# Mutating a nanobody against T2SS protein M

The target is type II secretion system (T2SS) protein M subtype b from Desulfosoma caldarium.

Target sequence: MGVWGRRTRRWTAIAVLATGLWVVWYMVQCAPKMEAASSAEASVNLQKTKQDKLRRQIAKIREDLSHQGQLAEELGRVEQLLLEAKSLDDAASKMQQRLQESFEKAGLQVQAYNVLNPTAWEEIPMAQVEFRLSANPSALAELLKVLEEDEKLIRVESLSVVYRPAKDFPLFVTLRVGTLFVDTTSLKTVLNQASQN

Starting nanobody, numbered sequentially along the chain: QVQLVESGGGSAQPGGSLRLSCAVSGSEFKIKSMGWFRQAPGKQRELVARIRFEGGTKNYADSVKGRFTISRDNGWNTVYLQSNSLKPEDSAVYYCNVQAKEKNSRMYELYWGQGTQVTVSS

Predicted structure:
């Protein structure tokens, strides 16, 4: 005796099919938003590239500290990549000044900046600054070029671009950047003493 | 709350001079830098000169180096742009810019003046 279940099984089968079709339709509706977000992910890939470069350089520094005769030259290379700074606050100030000058030359409008609380990257202190910029599309392309071509190690923590209709500068950019702070004076003293021995 | 008063714009002959002045008023601000930008019709706003209050460092656009001088009045929040050897290409609206932080804020913001017209007749 299973007669009472036949209508119920048809309704459950219809519900499963409808749910499955609705899930497929929902996934189709989300696909354009996922593809539309791909341009925002290009900025994340730039950030990852800078982050990976920085990680490799830190690992090289650690390895070279174990090799007495070669460390002074590698320290000099690291120092060229770091902003000369006396403290985390000084590092933030110098990074802010350097980048603001570059952004203004590139045609971006620097609307505001904020010195954020420091953080750490791989146990090394990192100063952070957040910029609020206004740009047109060509200036946004120059922003990406400035960030990639900077000789100093400046990590892009986040990049957000919002379009709002405006005559001259329709792109509102929020950019968070960081730079490492390392007291190389103490490291140089230790390495110079070791090389003399 | 930050108030900017610009003055000194107007017309000049080629080779002439103008002195632009910008005074910042209001209470409870820390000024990081002041500067001048300009915008000609159909062009983007560009930096002309900036002076940082700490250390007195000055930056100039390449197009005005040697002709324009930015300076600050000691003890006052006033900057000047002495614009010499003016060219027709210098004709633009000149905007004063202040980068400052309010007392209870952690954010430095840029404040803009209303703009003053500089016209160098041919």
């Amino acid at each position: 005796m299973g007669v009472w279940g036949r209508r119920t099984r048809r309704w459950t089968a219809i519900a499963v099919l409808a749910t499955g079709l609705w899930v497929v339709w929902y996934m189709v509706q989300c696909a354009p938003k996922m593809e539309a977000a791909s341009s925002a992910e290009a900025s994340v890939n730039l950030q990852k590239t800078k982050q990976d470069k920085l990680r490799r350089q830190i690992a090289k520094i650690r390895e070279d500290l174990s090799h007495q005769g070669q460390l002074a030259e590698e320290l000099g290379r690291v120092e060229q990549l770091l902003l000369e700074a006396k403290s985390l606050d000084d590092a933030a100030s110098k990074m802010q000044q350097r980048l603001q000058e570059s952004f203004e030359k590139a045609g971006l409008q620097v609307q505001a900046y904020n010195v954020l609380n420091p953080t750490a990257w791989e146990e090394i202190p990192m100063a952070q600054v957040e910029f609020r910029l206004s740009a047109n599309p060509s200036a946004l392309a120059e922003l990406l070029k400035v960030l990639e071509e900077d000789e100093k190690l400046i990590r892009v923590e986040s990049l957000s671009v919002v379009y709002r209709p405006a005559k001259d500068f329709p792109l509102f950019v929020t950019l968070r950047v960081g730079t490492l702070f390392v007291d190389t004076t103490s490291l140089k003293t230790v390495l110079n003493q070791a090389s003399q021995n | 709350q930050v108030q900017l008063v610009e003055s000194g714009g107007g017309s000049a002959q080629p080779g002439g001079s103008l002195r632009l002045s910008c005074a910042v008023s209001g209470s409870e601000f820390k000024i990081k830098s002041m500067g001048w930008f300009r915008q000609a019709p159909g062009k983007q706003r560009e930096l002309v000169a900036r002076i940082r209050f700490e250390g007195g460092t000055k930056n100039y656009a390449d197009s005005v180096k040697g002709r324009f001088t930015i300076s600050r009045d000691n003890g006052w929040n006033t900057v000047y742009l002495q614009s010499n050897s003016l060219k027709p290409e210098d004709s633009a609206v000149y905007y004063c810019n202040v980068q400052a932080k309010e007392k209870n804020s952690r954010m430095y913001e840029l404040y803009w003046g209303q703009g003053t017209q500089v016209t160098v007749s041919s």

All structures and binding effects here are computed rather than measured, and may be mistaken.

## Mutant 1: R50E/R52K/R106D/L110T

With R50E/R52K/R106D/L110T, predicted affinity is lower than for the starting nanobody. Originally, R50 in CDR2 forms a salt bridge with target E104, R52 hydrogen-bonds to target Q97, and L110 in CDR3 rests against target V110 and Q111. The mutant cannot be placed reliably, so its contacts are unknown, but a glutamate facing target E104 would plausibly be repelled.

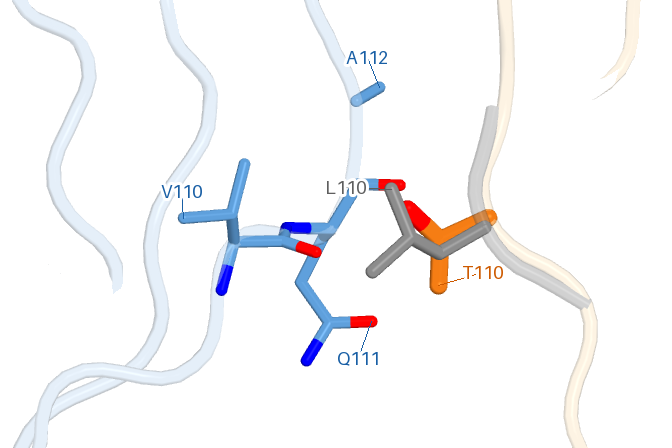
L110T overlaid on the starting pose beside target V110, Q111 and A112, with the old side chain gray, the new one orange and target residues blue. Each close-up shows one of several predicted models, with close polar atoms joined by dashes; only those that persist from model to model count as bonds in the text.

## Mutant 2: R50K/N59D/Q99M/L110Y

R50K/N59D/Q99M/L110Y is expected to reduce affinity. The binder's N59 and Q99 start out hydrogen-bonded to target E101 and Q100, respectively. Aspartate would bring like charges together, and methionine lacks glutamine's amide, though without a dependable pose neither can be singled out.

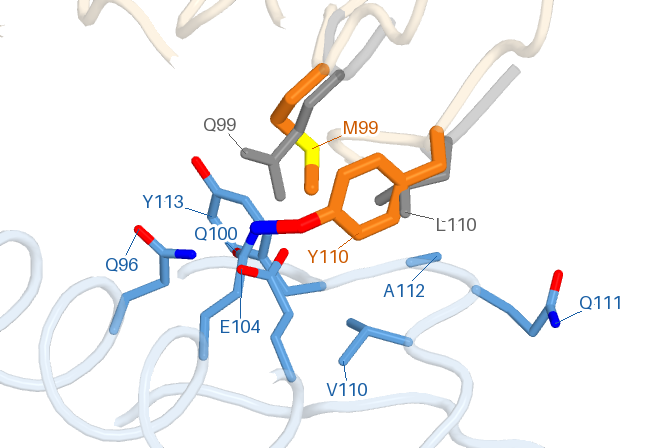
L110Y and Q99M with target Q100, V110, Q111 and Y113.

## Mutant 3: E54K

On making E54K alone, the modelled interface deteriorates. This CDR2 glutamate has no stable partner on the target, and the mutant's placement is uncertain, so the contacts do not explain the loss.

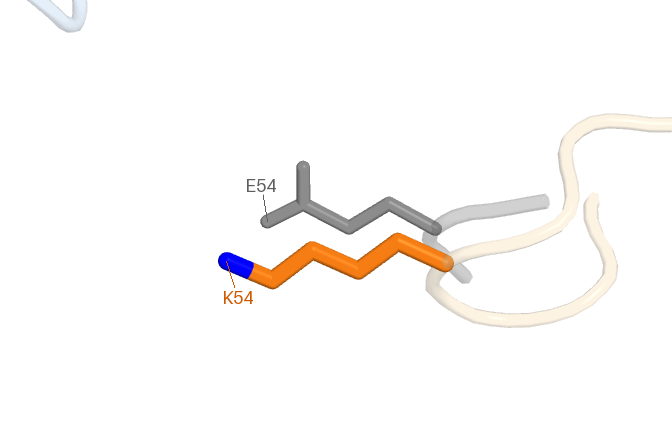
E54K, with no target residue near enough to draw.

## Mutant 4: K32R/R106L

For K32R/R106L, predicted affinity is lower. Both original residues are peripheral: K32 in CDR1 grazes target S93, Q96 and Y113, while R106 in CDR3 skims target N114, V115 and L116. No trustworthy complex emerges, and such light contacts offer little explanation.

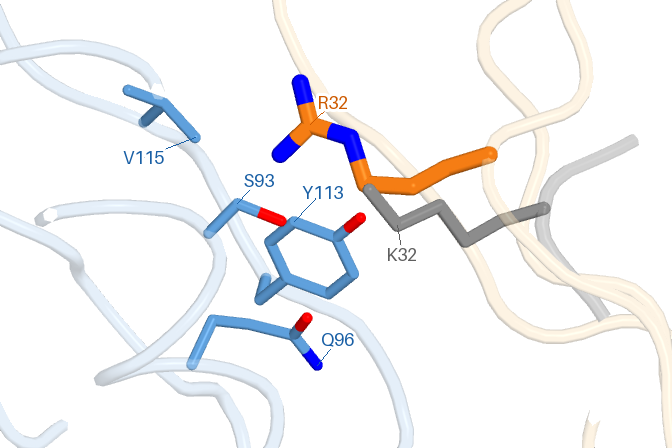
K32R near target S93, Q96, Y113 and V115.

## Mutant 5: R50L/R106K/Y108Q/L110M

The combination R50L/R106K/Y108Q/L110M is expected to reduce affinity. In the starting CDR3, Y108 pairs its backbone with target Y113 and also packs against that residue. Glutamine could keep the backbone bond but has no ring, and leucine cannot replace the R50 salt bridge. Both explanations are inferences, since the new pose is unresolved.

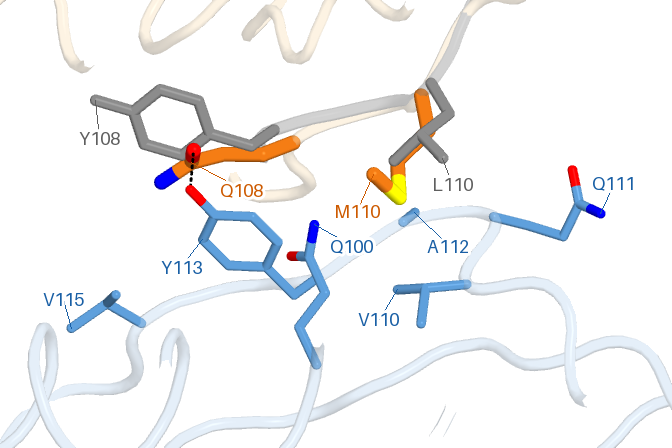
L110M and Y108Q alongside target V110, Q111, A112 and Y113.

## Mutant 6: K32R/R50I/Y108D/L110G

With K32R/R50I/Y108D/L110G, the modelled interface deteriorates and loses its defined arrangement. The binder's Y108 and L110 normally make backbone hydrogen bonds to target Y113 and Q111. Aspartate and glycine both favor strand geometry poorly and may loosen that pairing, while isoleucine removes the charge facing target E104.

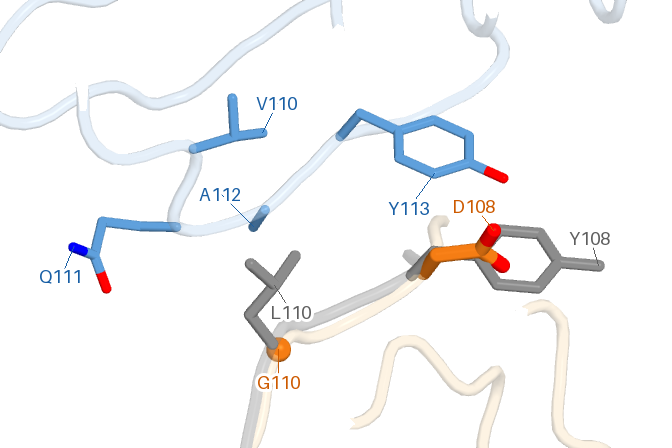
L110G and Y108D superimposed on the starting pose, with target V110 through Y113.

## Mutant 7: R50K/Y108W

R50K/Y108W gives a lower predicted affinity and no reliable pose, although both mutations are conservative. Lysine may not reproduce arginine's geometry against target E104, or tryptophan may be too bulky beside target Y113.

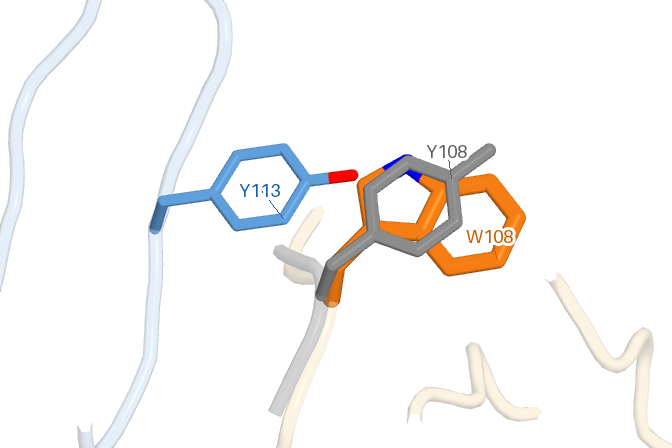
Y108W next to target Y113.

## Mutant 8: K32R

By itself, K32R is expected to reduce affinity. Arginine retains the charge of a lysine that only brushes target S93, Q96 and Y113, yet the binder's position becomes uncertain. The contacts give no clear reason.

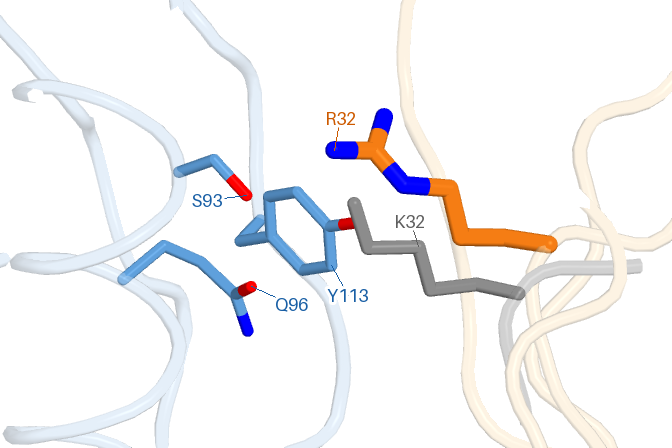
K32R with target S93, Q96 and Y113.

## Mutant 9: K32P/R50D/R106L/E109S

After K32P/R50D/R106L/E109S, predicted affinity is lower. No convincing pose is available, but aspartate at binder position 50 would confront target E104 with its own charge. Proline might also distort CDR1, and serine offers less surface than the binder's E109 for packing against target A112.

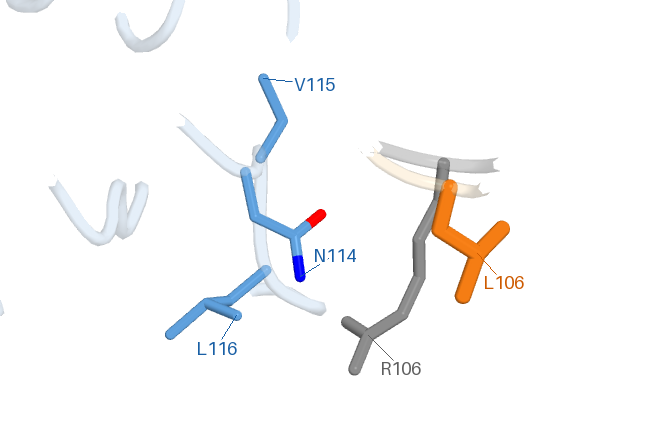
R106L placed on the starting pose near target N114, V115 and L116.

## Mutant 10: R50Q/L110S

With R50Q/L110S, the modelled interface deteriorates, leaving the new contacts undetermined. Neutral glutamine cannot form a salt bridge to target E104, and a small polar serine probably gives up leucine's packing against target V110 and Q111.

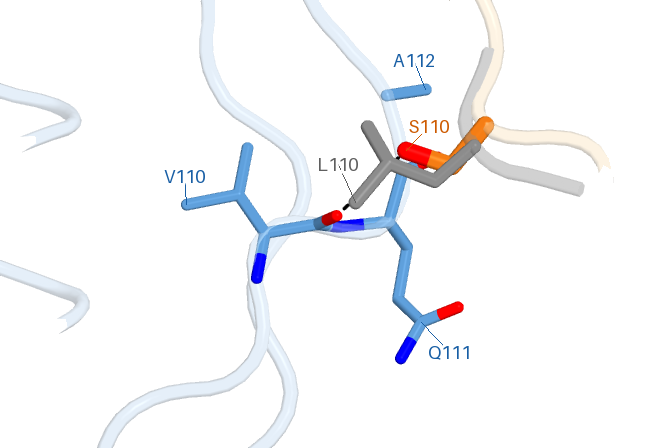
L110S opposite target V110, Q111 and A112.

## Mutant 11: E109L/L110P

The CDR3 pair E109L/L110P is expected to reduce affinity. The original residues lie along target V110, Q111 and A112. Proline has no amide hydrogen and restricts the backbone, so it may disrupt pairing with target Q111, though the model is too uncertain to show this.

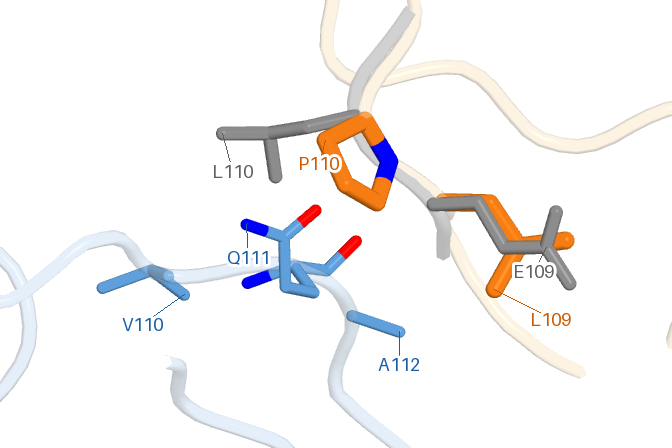
L110P and E109L mapped onto the starting pose beside target V110, Q111 and A112.

## Mutant 12: R50Y/N59R/R106Y/Y108S

For R50Y/N59R/R106Y/Y108S, predicted affinity is lower, and the starting nanobody remains the running best. Arginine at binder position 59 could in principle suit target E101, but the salt bridge to target E104 and the ring against target Y113 are both sacrificed. With no settled pose, the balance is conjecture.

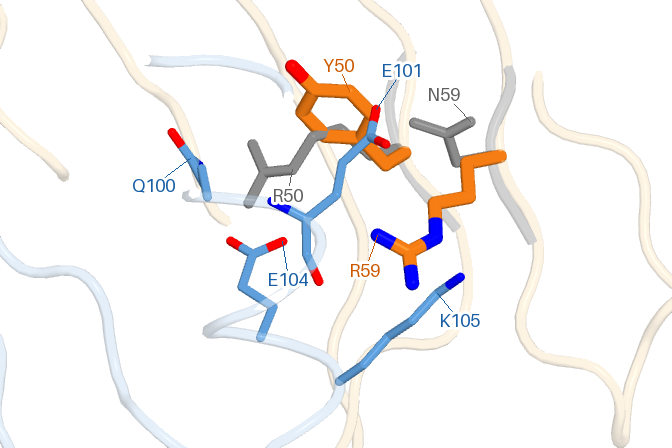
R50Y and N59R overlaid on the starting pose, with target Q100, E101, E104 and K105.

## Mutant 13: L110V

With L110V, the modelled interface improves, making this the running best. Like leucine, the binder's valine packs against target V110 and Q111 and keeps the backbone bond to the latter. Elsewhere, N59 loses its hydrogen bond to target E101 and Q99 its packing against target Y113, so the contacts alone do not explain the gain. Valine's β-branched side chain favors an extended backbone and may steady the strand pairing.

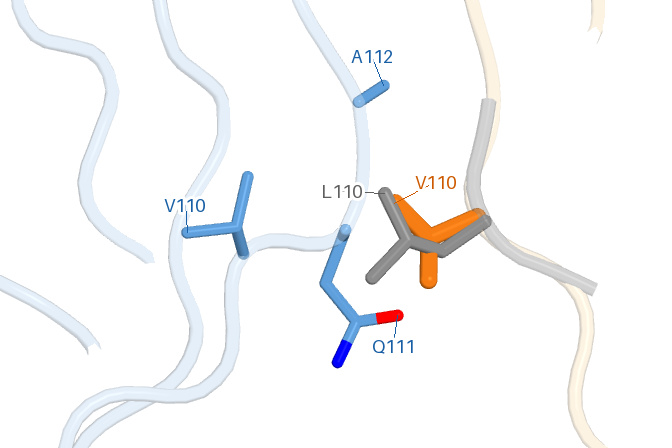
L110V against target V110, Q111 and A112.

## Mutant 14: M34L/M107W

When M34L/M107W is added to L110V, predicted affinity is much higher, and both mutations are carried forward. In CDR3, M107 lies against target A112, N114 and R132; tryptophan keeps these and reaches target Y113 and E130 too. The binder's Q99 regains its packing with target Y113, and R106 trades a hydrogen bond to target N117 for packing against target N114.

The broad indole probably covers this face of the sheet better than a thin, flexible methionine. Neither residue at CDR1 position 34 makes a lasting target contact, but an indirect contribution from M34L cannot be excluded.

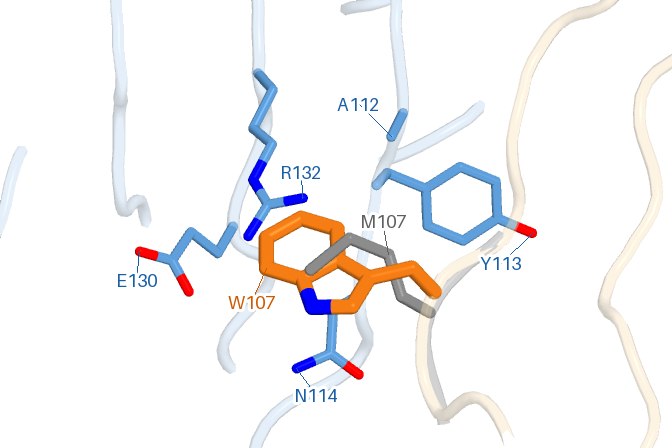
M107W among target A112, Y113, N114, E130 and R132.

## Mutant 15: K32R/R52Y/E54K/T57K

K32R/R52Y/E54K/T57K is expected to enhance affinity, and all four mutations join the running best. The binder's K32 by now hydrogen-bonds to target Y113. Arginine keeps that bond, packs against the tyrosine, and adds hydrogen bonds to target Q96 and S93, including the serine's backbone.

In CDR2, Y52 preserves arginine's packing against target Q97, extends it to target E101 and hydrogen-bonds to target Q100. K57 forms a salt bridge with target E101 where threonine had no steady contact, while K54 finds no consistent partner. In the framework, Q44 gains hydrogen bonds to target N136 and the backbone of target D168, and F37 leaves target E104.

K32R and E54K each lowered predicted affinity in the starting nanobody. Either their effects depend on the background, or the accompanying mutations outweigh them.

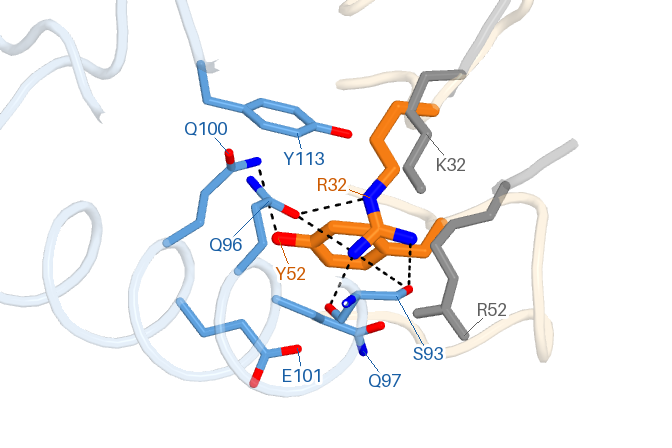
K32R and R52Y with target S93, Q96, Q97, Q100, E101 and Y113.

## Mutant 16: S33L/W107Y

With S33L/W107Y, the modelled interface deteriorates sharply, so neither mutation is kept. Tyrosine retains most of tryptophan's contacts and adds hydrogen bonds to target E130 and R132, but no longer packs against that glutamate. The binder's R32 loses its bond to the backbone of target S93, and Q44 loses its hydrogen bonds.

The new polar bonds may be a poor exchange for the indole's coverage. However, CDR1 position 33, which only grazes target Q100 as serine or leucine, could also matter by shifting its loop.

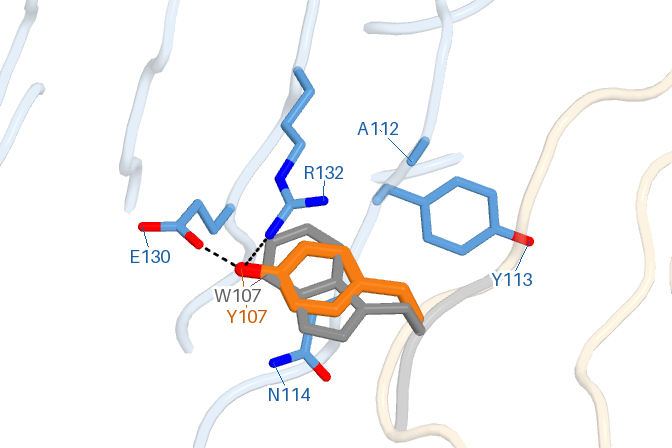
W107Y beside target A112, Y113, N114, E130 and R132.

## Mutant 17: Y52L/N59V

Y52L/N59V makes predicted affinity much lower, leaving the running best unchanged. Leucine scarcely reaches target Q97 and loses tyrosine's packing against target E101 and its hydrogen bond to target Q100. Binder position 59 is marginal before and after, so the missing tyrosine is the likelier cause, though it is not isolated. The binder's F37 returns to target E104, but R32 and Q44 lose the same bonds as in the previous mutant.

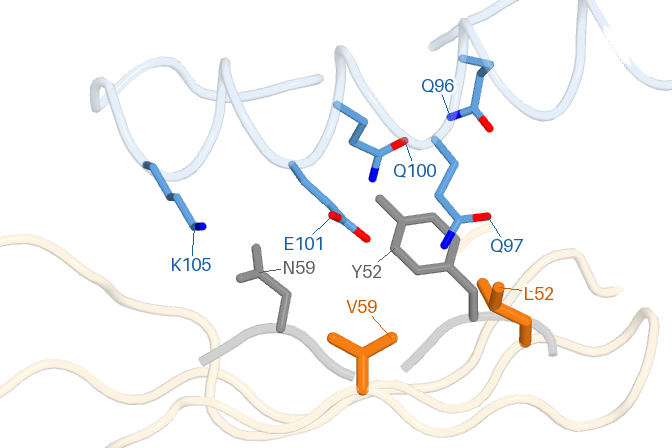
Y52L and N59V near target Q97, Q100, E101 and K105.

## The final design

The best design overall is mutant 15, which carries K32R/M34L/R52Y/E54K/T57K/M107W/L110V. Its predicted affinity is much higher than the starting nanobody's, and its interface is modelled with confidence.

Final sequence: QVQLVESGGGSAQPGGSLRLSCAVSGSEFKIRSLGWFRQAPGKQRELVARIYFKGGKKNYADSVKGRFTISRDNGWNTVYLQSNSLKPEDSAVYYCNVQAKEKNSRWYEVYWGQGTQVTVSS

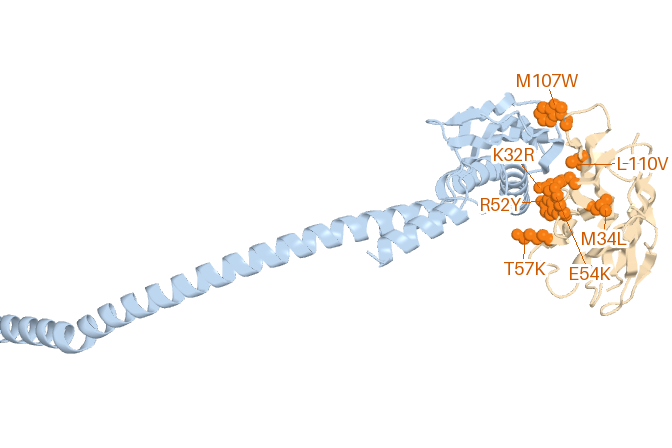
The whole final complex, with the target pale blue, the binder pale orange and the mutated side chains as orange spheres.

## What this target wants from a binder

Along the target strand, the predictions favor a CDR3 that pairs backbone to backbone, with binder Y108 opposite target Y113 and binder V110 opposite target Q111. Valine there is the only improvement isolated by a single mutation. At binder position 107, they favor a large aromatic, tryptophan, spanning target A112, N114, E130 and R132.

Against the target helix, they favor positive charges and hydrogen-bonding groups: R50 for target E104, K57 for target E101, Y52 and Q99 for target Q100, and, in the final background, R32 for target S93 and Q96. Framework Q44 and L47 extend the interface, although K65 remains near a like charge, target K105.

The predictions argue against replacing binder R50, especially with an acid, against shrinking the aromatics at binder positions 52, 107 and 108, and against glycine, proline or small polar residues at binder position 110. These cautions all come from combined mutations, so each position's share remains uncertain.